Substitutions in a nanobody against a Hymenobacter DUF6970 protein

The target was a DUF6970 domain-containing protein from Hymenobacter, possibly one domain of the full protein. Its site spanned helix, strand and loop, and mixed aromatic surfaces with charged side chains.

Target sequence: MKRILYFLLAGAASSLVSACDEVDIAKNTPTCIRTQTEEFARSAACTTDNRTIGASVKEYRFQGQTVYVLDQGSCISDGSAQVISENCQRLGFLGGFAGNTIINGESFDKAEYQRTIWQK

Starting nanobody sequence: EVQLVESGGGVVQPGGSLRLSCAASGFTLSSYNNYWYRQAAGIERELIASINEDGIIYYVDSVKGRFTISRDNSENTMYLQMNSLRAEDTGLYYCATLLHGKFTATAVWGQGTLVTVSS

All structures, and the effects of all substitutions, were computed rather than measured. Numbering ran sequentially along each chain and followed no antibody scheme.

In the starting model, the binder's third complementarity-determining region (CDR3) supplied most of the interface. Its K102 formed a salt bridge with target E39, while F103 lay against target E39, F40 and L70. Binder H100 hydrogen-bonded to target R90 and shared target F93 with binder A105, while binder L98 and A107 met target F97. In CDR2, E53 paired with target R90, I56 rested on target N104, and Y58 covered target I102 and G105. In CDR1, Y35 met target N100. This design was the initial lead.

The first mutant combined N52→T in CDR2 with L98→W and H100→Y in CDR3, and was predicted to destabilize the complex greatly. Leucine had fitted against target F97, and histidine against target R90 and F93. Larger rings may have crowded these surfaces, but no reliable pose emerged to show it. The substitutions were discarded.

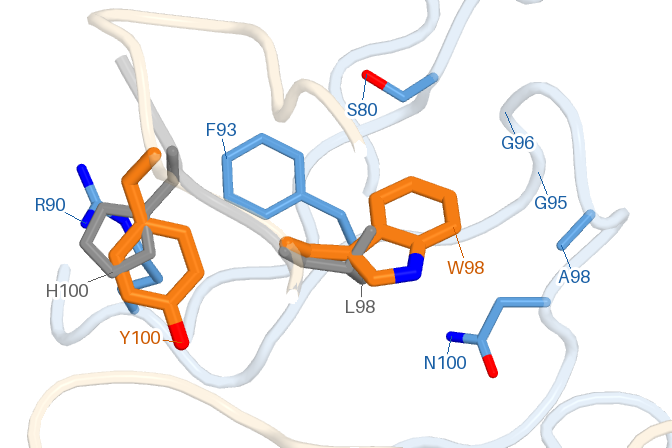
L98→W and H100→Y near target R90 and F93, with old side chains in gray, new ones in orange and target residues in blue. Dashes in these pictures mark polar contacts in a single prediction; the description keeps to bonds found in a majority of the models.

For G101→R, K102→D and T104→R, all in CDR3, the predicted outcome was a loss of engagement. Aspartate replaced the lysine that had paired with target E39, plausibly turning attraction into repulsion, while arginines replaced small residues that had grazed target F93. The new contacts were uncertain, and the current lead stood.

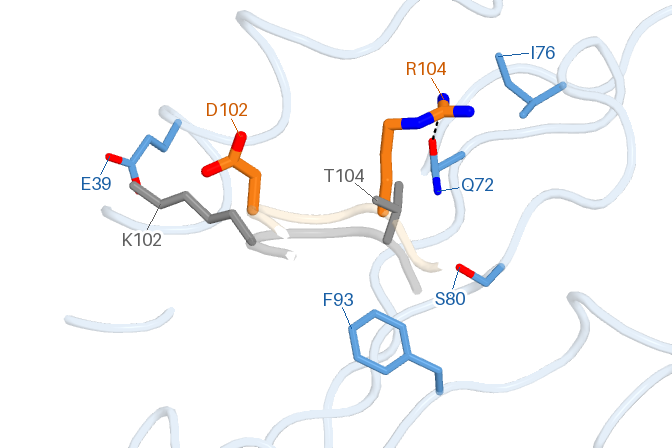
T104→R and K102→D with target E39, Q72 and F93.

With I57→T in CDR2 and H100→Y and T104→G in CDR3 installed, the nanobody was predicted to be a far inferior binder. Tyrosine may not have reproduced the histidine's hydrogen bond to target R90, and glycine may have loosened the loop. The mutant could not be placed reliably and was dropped.

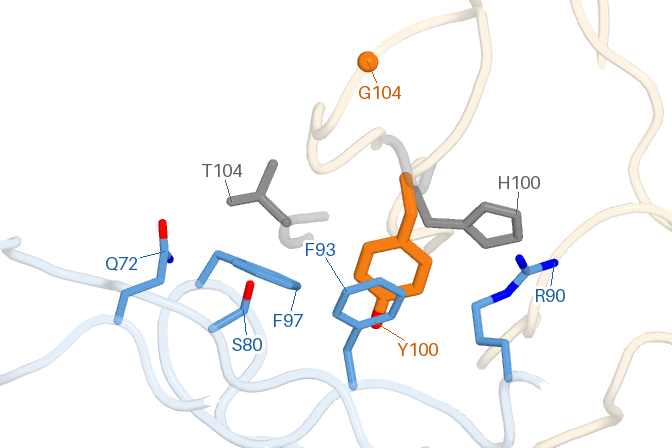
H100→Y and T104→G overlaid on the lead's pose, near target Q72, R90 and F93.

Carrying S50→Y in CDR2 with L98→F and K102→R, the binder was expected to attach much less firmly. Arginine kept the positive charge that had faced target E39, but in a different shape. The rings added bulk where serine had brushed target I102 and leucine had met target F97. With no dependable pose, the cause stayed open, and none was kept.

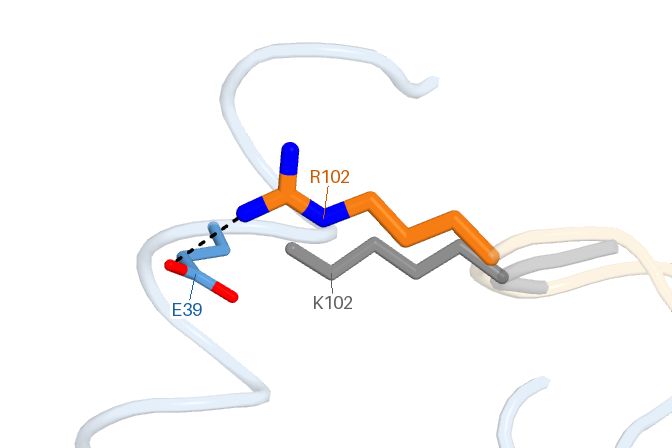
K102→R beside target E39.

D54→G in CDR2, together with L98→H and G101→T, was expected to lower affinity sharply. Binder D54 had made no persistent contact, so the more polar histidine near target F97, or the loss of glycine's backbone freedom in CDR3, seemed the likelier cause. The current lead was retained.

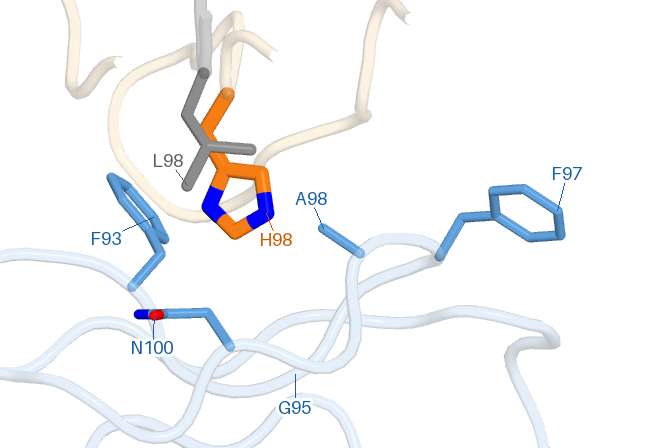
L98→H among target F93, G95 and F97.

The CDR3 set G101→Y, T104→A and A107→F strongly destabilized the modelled complex and was set aside. Glycine had skimmed target F93 and alanine had rested on target F97. Aromatic rings can pair well with phenylalanine, but these may have lacked room.

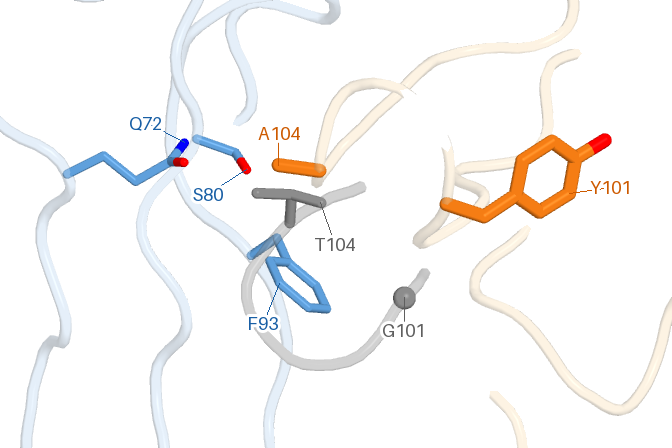
G101→Y and T104→A overlaid on the lead's pose, near target Q72, S80 and F93.

The computed outcome of Y35→L in CDR1 with H100→Y and A105→D was a large loss of engagement. Contacts with target N100, R90 and F93 were all at stake. Aspartate may have been costly where alanine had lain on target F93, because burying a charge strips away its water. The current lead was unchanged.

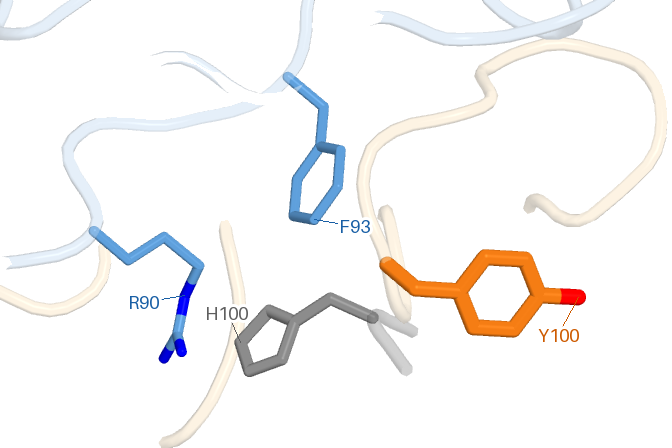
H100→Y overlaid on the lead's pose, beside target R90 and F93.

With Y35→N, H100→Q and A105→V at the same positions, the predicted binder was much poorer and was rejected. Asparagine and glutamine can form hydrogen bonds but lack the rings that had met target N100 and F93. Branched valine might also have disturbed the backbone hydrogen bond between binder A105 and target S80.

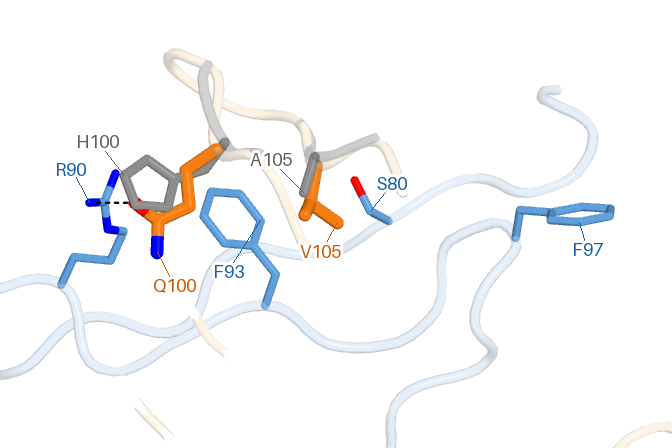
H100→Q and A105→V with target S80, R90 and F93.

Bearing N52→G, L98→D and A105→K, the nanobody was predicted to hold the target far more weakly. Charges replaced nonpolar side chains that had lain against target F97 and F93, probably a poor match for those rings. No trustworthy pose was found, and the current lead stayed.

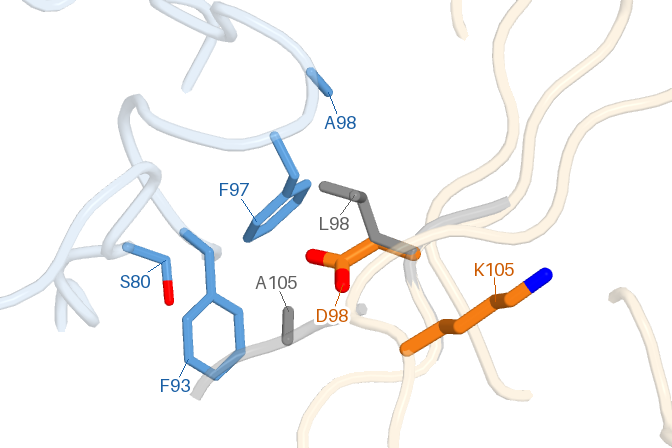
A105→K and L98→D overlaid on the lead's pose, near target S80, F93 and F97.

L98→I, F103→S and T104→V in CDR3 were expected to reduce affinity greatly and were not adopted. Small, polar serine could hardly have covered target E39, F40 and L70 as phenylalanine had, although the two milder substitutions could also have contributed.

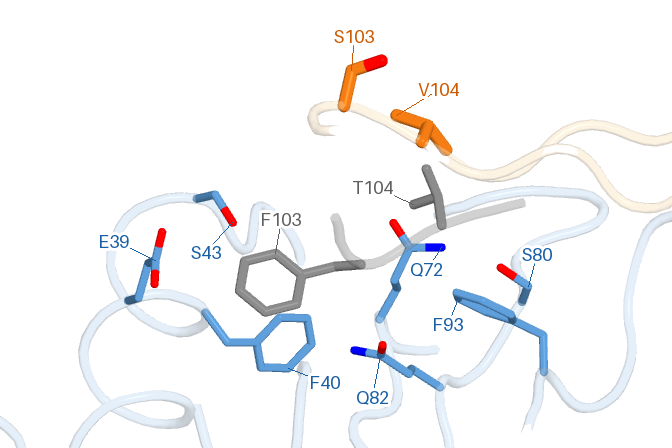
F103→S and T104→V overlaid on the lead's pose, near target E39, F40 and Q72.

Combining L98→D, H100→Y and T106→S was predicted to destabilize the complex severely. Binder T106 in CDR3 had no lasting target contact, so suspicion fell on the charge near target F97 and the larger ring near target R90. The current lead remained.

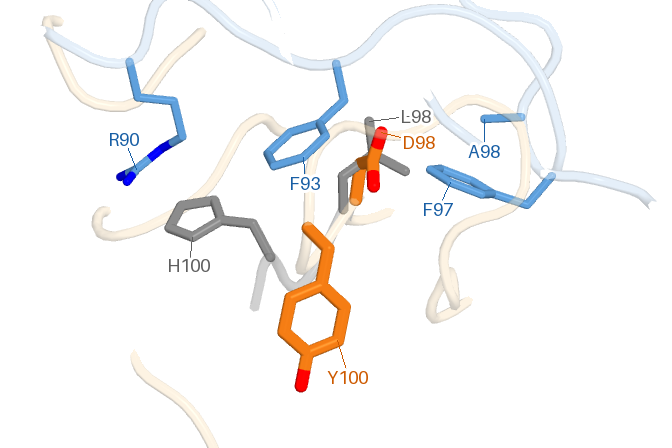
H100→Y and L98→D overlaid on the lead's pose, near target R90, F93 and F97.

For K102→R, F103→L and A107→S, the predicted result was a steep loss of engagement, and the mutant was discarded. It preserved a positive charge for target E39 and a hydrophobic group for target F40 and L70. Exact shape may therefore have mattered, or serine may have suited target F97 less well than alanine.

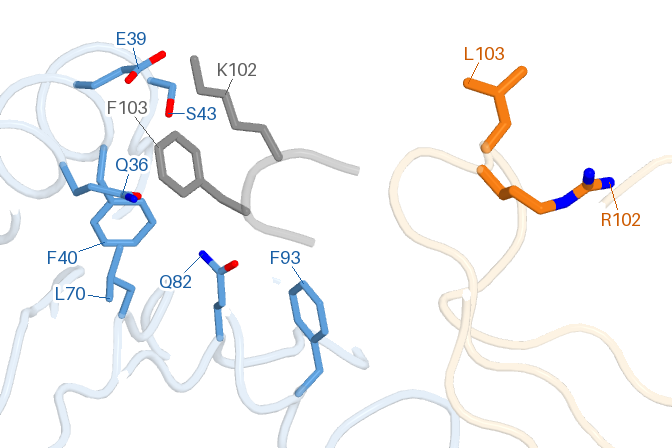
F103→L and K102→R overlaid on the lead's pose, near target E39, F40 and L70.

With N33→D in CDR1, Y58→E in CDR2 and F103→Y in place, the modelled binder was far inferior and was not kept. Glutamate removed the ring that had covered target I102 and G105, while tyrosine added a hydroxyl where phenylalanine had met target F40 and L70. Either could have upset nonpolar packing.

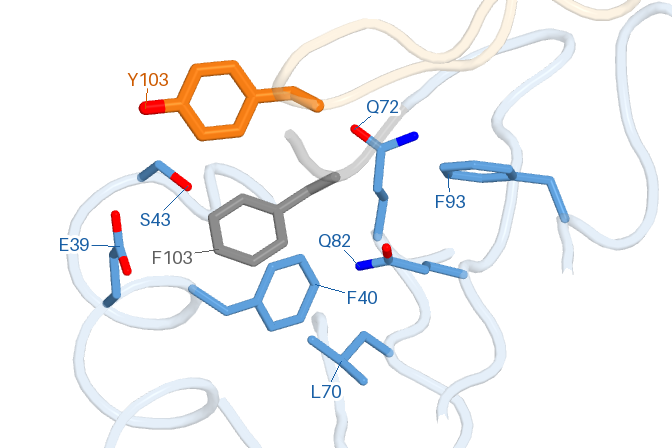
F103→Y overlaid on the lead's pose, among target E39, F40 and L70.

Carrying L98→D, H100→W and T104→S, the binder was expected to attach far less firmly. Tryptophan offered a ring and a hydrogen-bonding group, as histidine had, but may have been too large beside target R90 and F93. The accompanying substitutions prevented a clean reading. The current lead held.

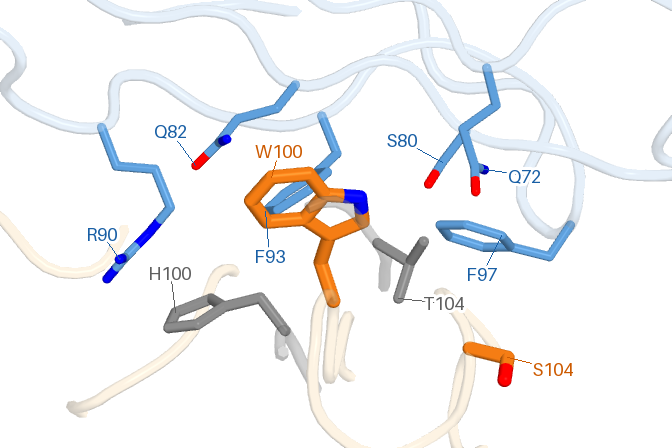
H100→W and T104→S overlaid on the lead's pose, near target Q72, R90 and F93.

I56→A and Y58→N in CDR2, with F103→V, were expected to lower affinity substantially. Each shortened a packing side chain, at target N104, at target I102 and G105, and at target F40 and L70 respectively. Lost contact surface was the likely explanation, and none was carried forward.

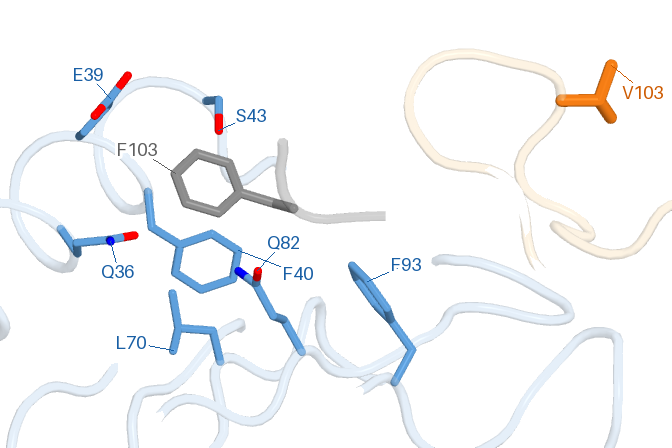
F103→V overlaid on the lead's pose, among target E39, F40 and L70.

Together, N33→D, D54→G and L98→D greatly destabilized the predicted complex, leaving the current lead in place. Binder N33 had only brushed target G92, and binder D54 had no steady partner. Aspartate in place of the leucine on target F97 was thus the chief suspect, though the mutant's pose was unresolved.

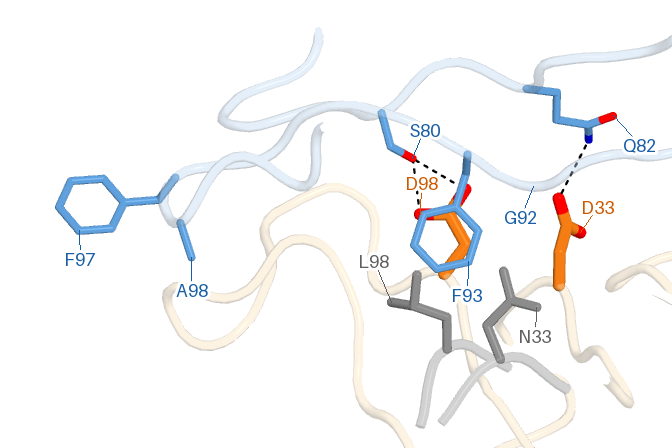
L98→D and N33→D with target G92, F93 and F97.

The predicted outcome of Y58→G, L98→F and F103→L was a heavy loss of engagement. Glycine left no side chain to cover target I102 and G105. The other two substitutions stayed hydrophobic but may have fitted poorly, adding bulk near target F97 and removing it near target F40 and L70. The new contacts could not be established, and the current lead was kept.

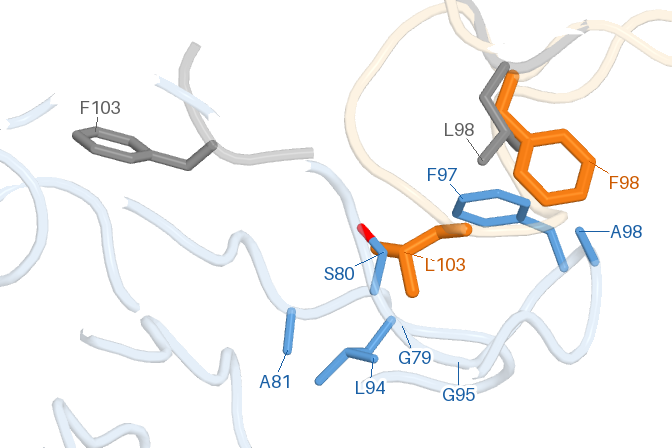
F103→L and L98→F overlaid on the lead's pose, with target S80, G95 and F97.

With S50→N and Y58→W installed in CDR2 and L98→M in CDR3, the nanobody was predicted to be a superior binder. Tryptophan covered target I102 and G105 as tyrosine had, and its broader ring may have fitted better over the isoleucine and the glycine backbone. Asparagine, like serine, only grazed target I102. Methionine gave up leucine's packing on target F97 and lightly touched target F93 and G95, so that packing appeared dispensable here. Its flexible, nonpolar chain may have been easier to accommodate than the rings, aspartate or isoleucine tried before. No single substitution could be credited, and all three entered the current lead.

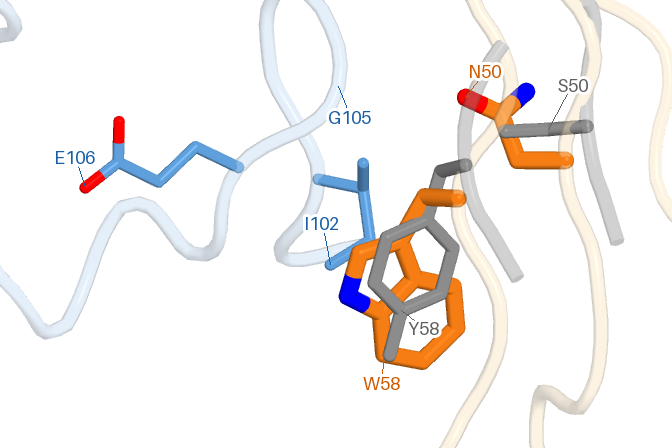
Y58→W and S50→N with target I102, G105 and E106.

Carrying L29→F and N33→D in CDR1 and D54→G in CDR2, the next mutant was expected to attach more firmly than the current lead. Aspartate brushed target G92 just as asparagine had, and binder positions 29 and 54 had no consistent partner before or after, so these contacts did not explain the gain. All three substitutions were kept. N33→D and D54→G had earlier fared badly alongside L98→D, which strengthened the case against aspartate at binder position 98, although the background had since changed.

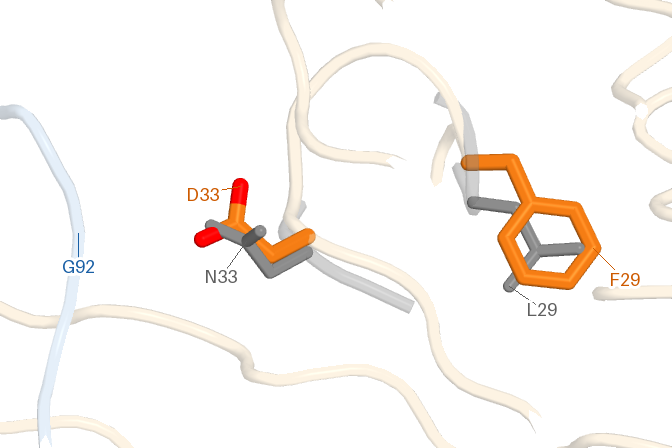
N33→D and L29→F with target G92.

This last mutant was the best design overall and was predicted to be far better than the start. It carried L29→F, N33→D, S50→N, D54→G, Y58→W and L98→M.

Final nanobody sequence: EVQLVESGGGVVQPGGSLRLSCAASGFTFSSYDNYWYRQAAGIERELIANINEGGIIWYVDSVKGRFTISRDNSENTMYLQMNSLRAEDTGLYYCATMLHGKFTATAVWGQGTLVTVSS

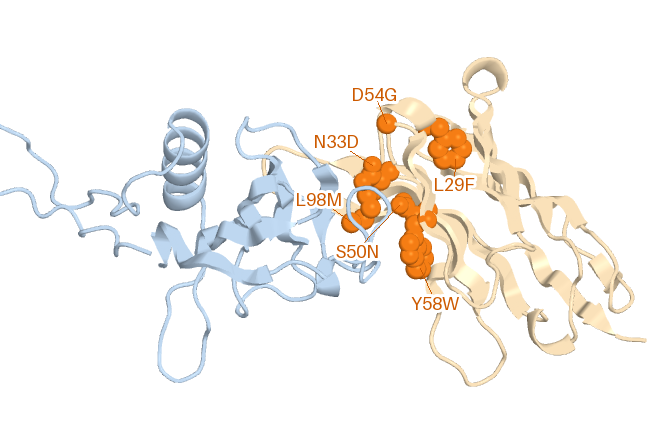
The whole final complex, with the target in pale blue, the binder in pale orange and the side chains that differ from the start as orange spheres.

The final interface, modelled with moderate confidence, kept most of the original contacts. In addition, binder T104 now lay against target Q72, and the binder's framework joined in: Y37 hydrogen-bonded to the backbone of target A98, and W109 rested on target F97 and A98.

For this target, the predictions favored a binder whose CDR3 kept histidine at 100 for target R90 and F93, lysine at 102 for target E39, phenylalanine at 103 for target E39, F40 and L70, and a small alanine at 105 beside target S80 and F93. Around that core, the favored binder had a broad aromatic ring at 58 over target I102 and G105, and methionine at 98. It also retained Y35 on target N100, I56 on target N104 and the acidic E53, which was never varied, opposite target R90. The predictions disfavored mutants with charges or rings at binder position 98, larger residues at 105, no ring at 58, or even conservative replacements at 100, 102 and 103. Because substitutions always came in groups, each of these preferences remained an inference.